A phenylalanine sits on a helix near the N terminus of the target, uridine kinase from a Christensenellaceae bacterium, at a site that mixes greasy and polar side chains. The binder is a 63-residue minibinder. Every structure and effect on binding described here comes from computation, and none has been measured.

Target: MKNDSTFNLLSYINEKLSGRNTPLLVAIDGRCASGKTTLASHLHRMFPDSIVFHMDDFFLPPSMRTKERLNTPGGNVHYERFLYEVLKQLPNNAPFTYNKYSCMTNSLTAVQAYPATLNIIEGAYCMHPTLVDFYDVKIFLDILPSLQQSRLIKREGEEGFIAFKDRWIPLEEKYLSHYKIDEKADFVLSAHA

Starting binder: MDEEFLSKLSPRTLAAIFNALDAISRDSKNLSPKTRREIRELMKLIVREMFGGFPEDEAARAR

Predicted structure:
């Protein structure tokens, strides 16, 4: 079994942590259904002094969903709020509060956070140009279209997959190609069956 | 050490072993090439146990 790339990622993170006295920031961007949340969970288990931030908590609220904003690559995520509430706070190495947005309730929930030794940011759009230069390690998770479809159908059902095919995947592809996100990554990992 | 034994260890224990072996490999100038290779192979087995079925990197540094 070939796990050299995952080994190299873990070794690289350990190298970056060695002798460091400030929070390390790791970003996991990638195609939907590529395993971003699973990788974040595995890194959290490998590095117990860690915390995970989810870009899904920073989806754009309805009041900001103008045609112009939604036509902007990556515009459906509130990257401004993530920058100010999270990324600018992490280097202070002190407790802070950020807000999780829920599309279900259209509301914010305050969460207190404590910067960890390792801070993992996971989710599509997390390497947006306004955010990308804050990260010490940048990971891109890729997936072949056939495997992506198979995973999405299994998770969402055939009807649920149509929304991804017709809306969410095209939006992600626009963002990925426009900003060349995979070229910004230190590690590109590919999903397997 | 065989793969069945590793499967009985908790994720926290596997993580601790991996990180300790990595630190030894990084900090010790006295390890023989054979010992370094054997440590690296053990570290790879731990990764396989923890990330079996997980995506493998294609070639991140080529980008």
């Amino acid at each position: 079994m070939k796990n050299d790339s995952t080994f190299n990622l873990l070794s690289y993170i350990n190298e970056k942590l060695s002798g460091r006295n400030t929070p390390l920031l790791v970003a996991i961007d990638g195609r939907c259904a590529s395993g971003k949340t699973t990788l974040a969970s595995h890194l959290h288990r490998m590095f117990p002094d860690s915390i995970v931030f989810h870009m899904d908590d920073f989806f754009l609220p309805p009041s900001m969903r103008t045609k112009e904003r939604l036509n902007t690559p990556g515009g459906n995520v509130h990257y401004e709020r993530f920058l100010y509430e999270v990324l600018k706070q992490l280097p202070n190495n002190a407790p802070f509060t950020y807000n999780k947005y829920s599309c279900m309730t259209n509301s914010l929930t305050a969460v207190q956070a404590y910067p960890a030794t390792l801070n993992i940011i996971e989710g599509a759009y997390c390497m947006h140009p306004t955010l990308v230069d804050f990260y010490d390690v940048k990971i891109f998770l890729d997936i072949l279209p056939s495997l992506q479809q198979s995973r999405l159908i299994k998770r969402e059902g055939e009807e649920g997959f149509i929304a991804f095919k017709d809306r969410w995947i095209p939006l992600e592809e626009k963002y990925l190609s426009h900003y060349k996100i995979d070229e910004k990554a230190d590690f590109v990992l590919s999903a397997h069956a | 050490m065989d793969e069945e034994f590793l499967s009985k260890l908790s994720p926290r224990t596997l993580a601790a072993i991996f990180n300790a072996l990595d630190a030894i490999s990084r900090d010790s100038k006295n390890l023989s090439p054979k010992t370094r290779r054997e440590i690296r192979e053990l570290m790879k087995l731990i990764v396989r146990e923890m990330f079996g079925g997980f995506p493998e990197d294609e070639a991140a540094r080529a980008r």

## Position 22

The first step replaces D with W at position 22. The starting binder has no reliable pose, so the aspartate's contacts are unknown. The replacement is predicted to boost binding and gives the working design. W22, on the binder's second helix, lies against target S11, N14, E15 and S18, where its broad ring probably covers more of the helix face than an aspartate could.

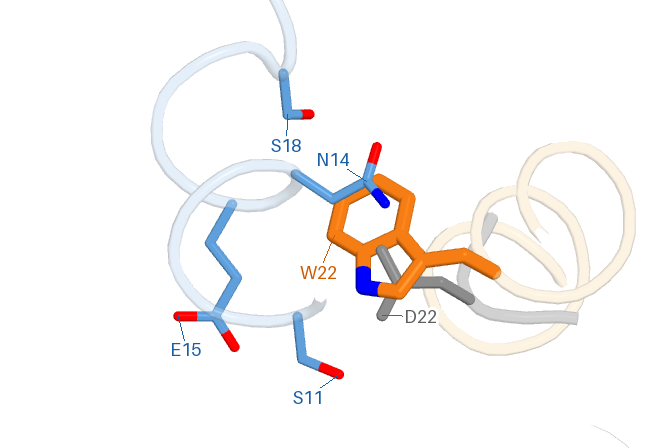
D to W at position 22 beside target S11, N14, E15 and S18, with the old side chain gray, the new one orange and the target blue. Each close-up shows one of several predicted models, with close polar atoms joined by dashes; a bond that most other predictions lack is treated as absent in the text.

## Position 54

Next comes F to M at position 54, a loop residue resting on target L39. Predicted affinity is essentially unchanged, and F54 stays. The binder shifts and the methionine meets target H42 and R45, apparently trading one patch for a comparable one.

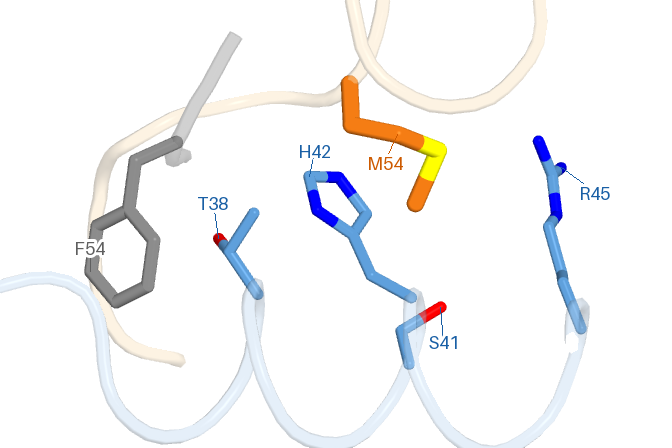
F to M at position 54 near target T38, S41, H42 and R45, with the old binder overlaid on the new pose.

## Position 40

On the third helix, the replacement is R to Y at position 40, where arginine leans on target F7. The two designs perform alike in silico, so R40 remains. Tyrosine also reaches F7, in a shifted pose, but a ring seems to offer nothing over arginine's aliphatic stem.

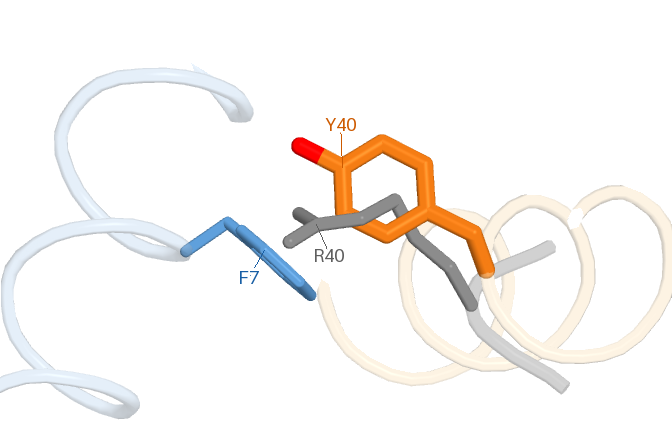
R to Y at position 40 beside target F7.

## Positions 19 and 60

This step pairs N to H at position 19 with A to E at position 60. N19 hydrogen-bonds to target N14 and the M46 backbone, while A60 has no lasting contact. The modelled interface improves, and both are kept.

H19 preserves those bonds and adds packing against target F47. E60 touches target C32, forms a salt bridge with K36, and hydrogen-bonds with A33 and R155. The pose also moves, bringing binder V47 and F51 onto target L10. Either replacement could be responsible.

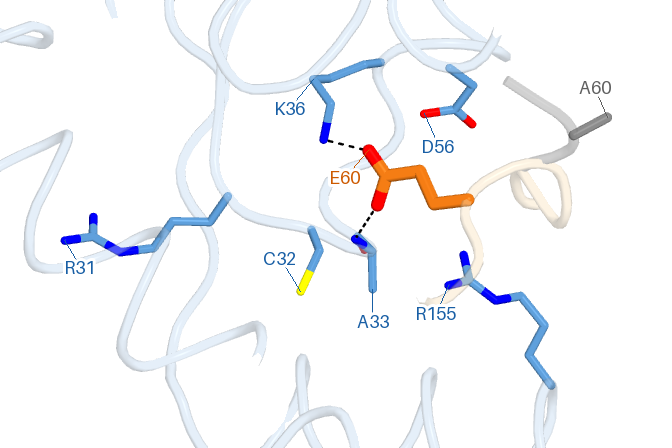
A to E at position 60 among target R31, C32, A33, K36, D56 and R155, with the old binder overlaid on the new pose.

## Position 58

E to Q at position 58 neutralizes a loop residue that just grazes target R155. Predicted binding holds level, and the working design keeps E58. The glutamine finds no stable partner as the pose shifts, suggesting that the charge contributes little.

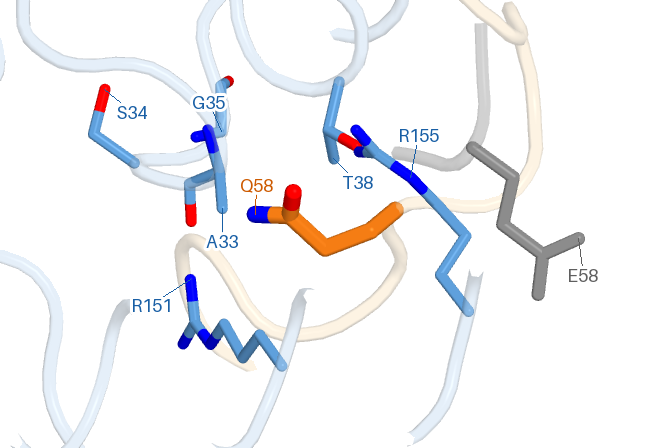
E to Q at position 58 near target A33, S34, G35, T38, R151 and R155, with the old binder overlaid on the new pose.

## Position 52

Just past the third helix, G to P at position 52 replaces a glycine with no consistent target contact. The variant outperforms the working design in silico and takes its place. P52 sits against target H42, and in the adjusted pose binder F51 gains L39 and L43 while F54 regains L39. Proline may stiffen the loop in a shape that presents both rings.

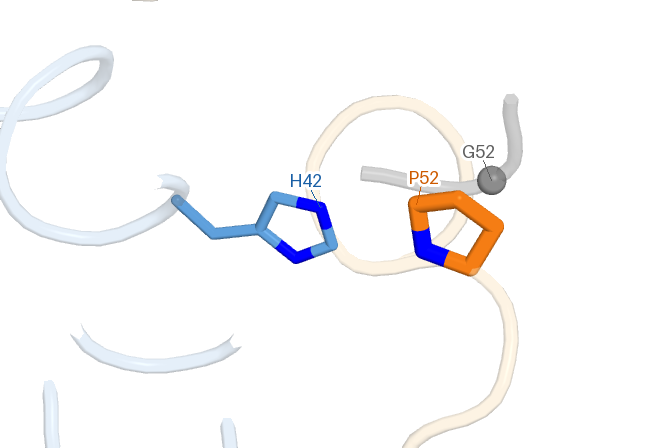
G to P at position 52 beside target H42.

## Position 47

Binder V47, on the third helix, contacts target T6 and L10. With V to S at position 47, predicted affinity decreases, so valine is retained. Serine only brushes target N3, T6, F7 and L10, and is probably too small and polar to cover this spot.

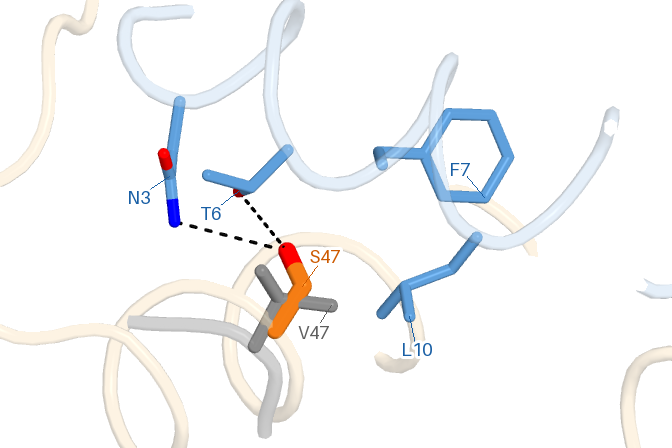
V to S at position 47 near target N3, T6, F7 and L10.

## Position 51

F to L at position 51 alters a loop residue nestled among target T6, L10, L39, H42, L43 and M46. This is predicted to impair binding and is dropped. The pose shifts, and leucine keeps only H42 and M46. Hydrophobicity alone seems insufficient, since the pocket apparently needs the reach of the ring.

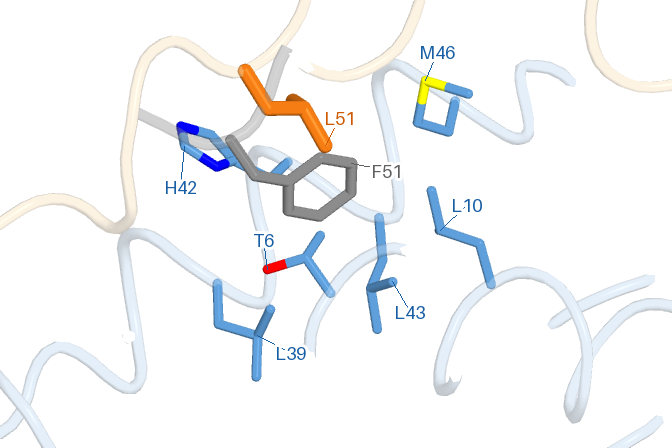
F to L at position 51 among target T6, L10, L39, H42, L43 and M46.

## Position 54 again

By now binder F54 touches target G35, T38, L39, H42 and L141. F to Y at position 54 leaves the modelled interface about as good as before, and phenylalanine stays. Tyrosine holds L39 and H42 and hydrogen-bonds to the L39 backbone, which perhaps offsets the packing it gives up.

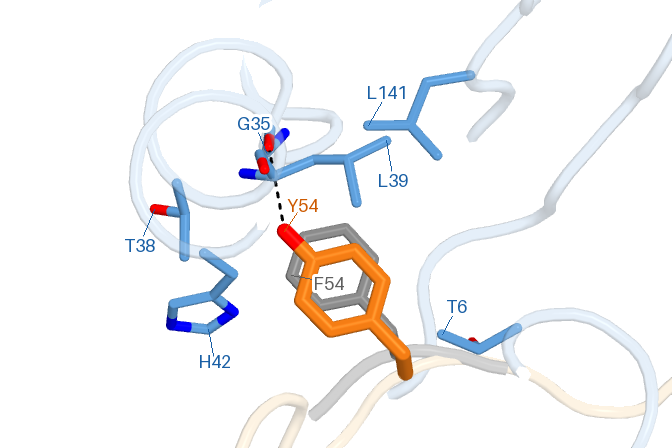
F to Y at position 54 among target T6, G35, T38, L39, H42 and L141.

## Position 63

At the binder's C terminus, R to K at position 63 exchanges an arginine that skims target E183. Predicted affinity increases, and K63 joins the working design. The lysine has no persistent partner, so the contacts do not explain the gain.

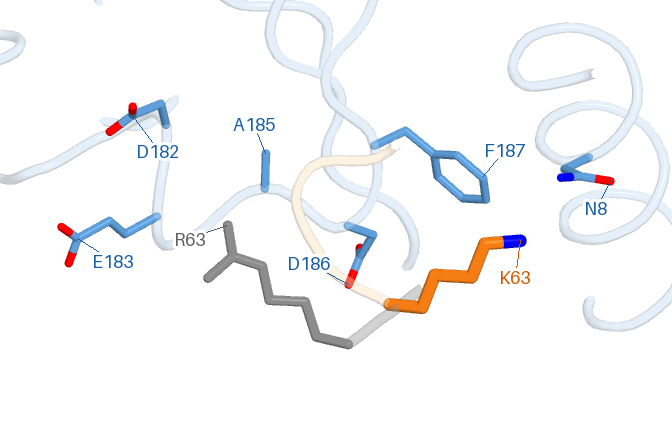
R to K at position 63 near target N8, D182, E183, A185, D186 and F187.

## Positions 15, 61 and 63

This step combines A to Y at position 15, R to V at position 61 and K to Y at position 63. Binder A15 rests on target M46, while the other two make no regular contact. The modelled interface deteriorates sharply, and the set is discarded.

Y15 reaches target L10, N14, M46 and F47, V61 grazes M1, and Y63 stays free. In the shifted pose, however, binder F18 loses M46 and H19 loses its hydrogen bonds. The bulky Y15 may displace its neighbours, though its effect is not isolated.

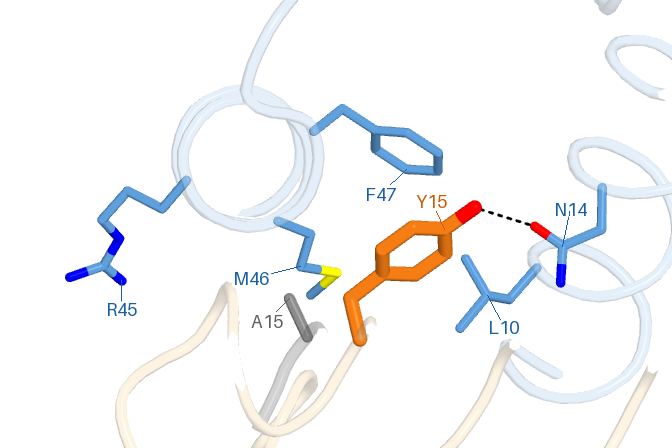
A to Y at position 15 among target L10, N14, R45, M46 and F47.

## Position 40 again

R to E at position 40 reverses the charge of a side chain still lying on target F7. Predicted binding hardly changes, and arginine stays. Glutamate loses the contact at no evident cost, which, with the tyrosine result, suggests a permissive position.

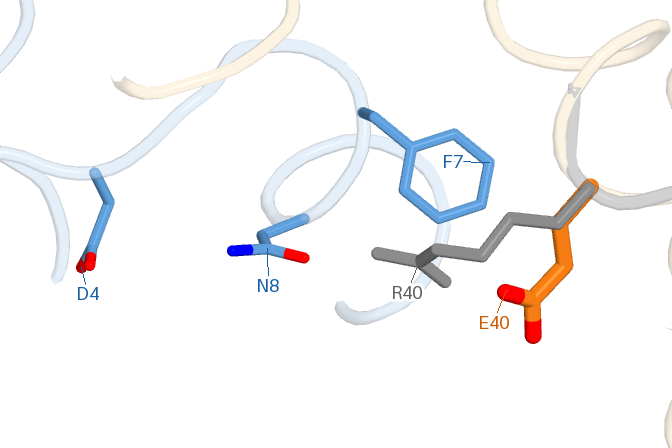
R to E at position 40 near target D4, F7 and N8.

## Positions 54 and 57

Here F to N at position 54 accompanies D to L at position 57. F54 covers the patch around target L39, H42 and L141, and D57 scarcely meets K2. The pair is predicted to diminish binding greatly, and neither is kept.

The binder moves, leaving N54 with only target H42 while L57 settles on L39 and A191. Since methionine and tyrosine are tolerated at 54, losing a large, mostly nonpolar side chain is a plausible cause, but L57 may share the blame.

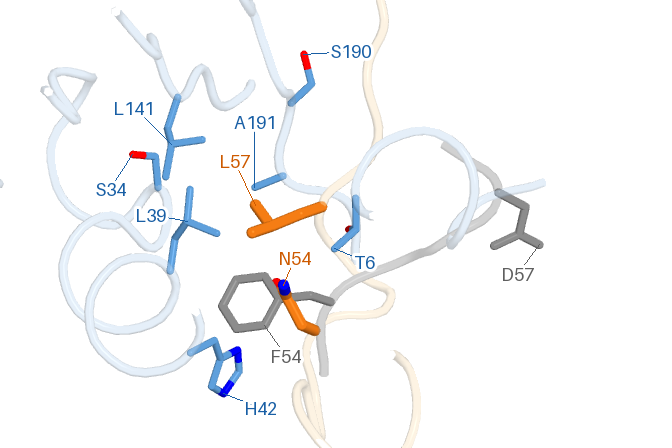
F to N at position 54 and D to L at position 57 near target T6, S34, L39, H42, L141, S190 and A191, with the old binder overlaid on the new pose.

## Positions 39, 56 and 58

This step makes I to Y at position 39, E to V at position 56 and E to Q at position 58. Binder I39 has no steady partner, E56 bonds backbone to backbone with target N3, and E58 now touches S190. Together they are predicted to improve binding, and all enter the working design.

Y39 stays off the target, V56 hydrogen-bonds through its backbone to target S5 and F7, and Q58 brushes N3, D4, S5 and N8. In the new pose, binder R61 forms a salt bridge with target D4, and W22 hydrogen-bonds to S11. Shedding negative charge may help the tail settle beside D4, although Q58 alone was neutral earlier and no single replacement can be credited.

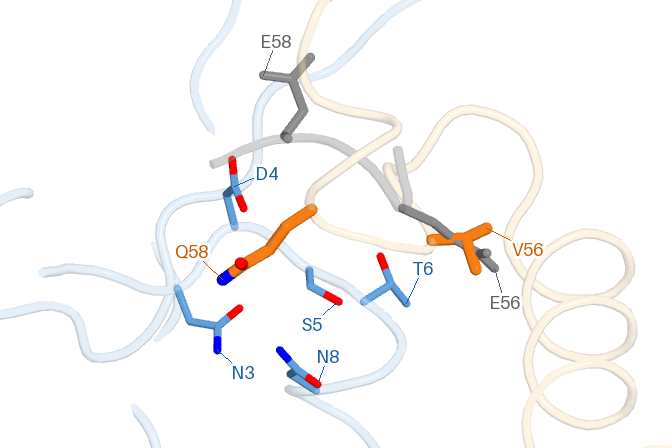
E to V at position 56 and E to Q at position 58 near target N3, D4, S5, T6 and N8, with the old binder overlaid on the new pose.

## Position 22 again

W to S at position 22 removes a ring that hydrogen-bonds to target S11 and lies across S11, N14 and E15. The variant underperforms by a wide margin in silico, so W22 stays. Serine bonds to N14, but the pose shifts, binder V47 loses target L10 and F51 loses T6. As the aspartate comparison also suggests, the indole seems to anchor the whole binder.

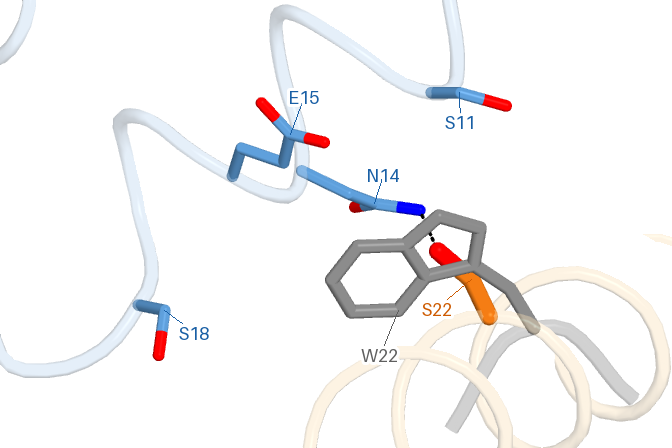
W to S at position 22 beside target S11, N14, E15 and S18.

## What the target wants

The best design is the one from the step at positions 39, 56 and 58. It far outperforms the start in silico and has a confidently predicted interface.

Final binder: MDEEFLSKLSPRTLAAIFHALWAISRDSKNLSPKTRREYRELMKLIVREMFPGFPVDQAERAK

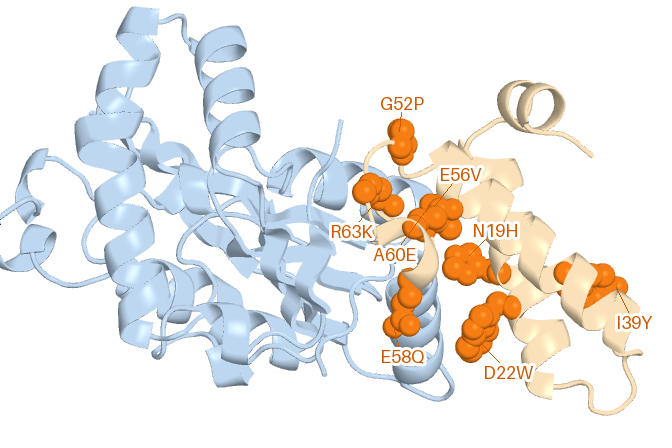
The final complex, with the target pale blue, the binder pale orange and side chains that differ from the start as orange spheres.

The predictions favor tryptophan at binder position 22, across target S11, N14 and E15, and phenylalanine at 51, in the pocket lined by L10, L39, L43 and M46. They also favor a nonpolar valine at 47 against T6 and L10, proline at 52 against H42, and a large, mostly nonpolar residue at 54.

With less direct support, they favor a small residue at 15, a hydrogen-bonding H19 beside target N14 and M46, and a tail that pairs its backbone with S5 to F7 and offers R61 to D4. Binder F18, M43 and K44 cover target F7 but are untested, while position 40 tolerates varied chemistry.

The predictions argue against small polar residues at 22 and 47 and against shrinking the ring at 51. More tentatively, they also disfavor asparagine at 54 and bulk at 15.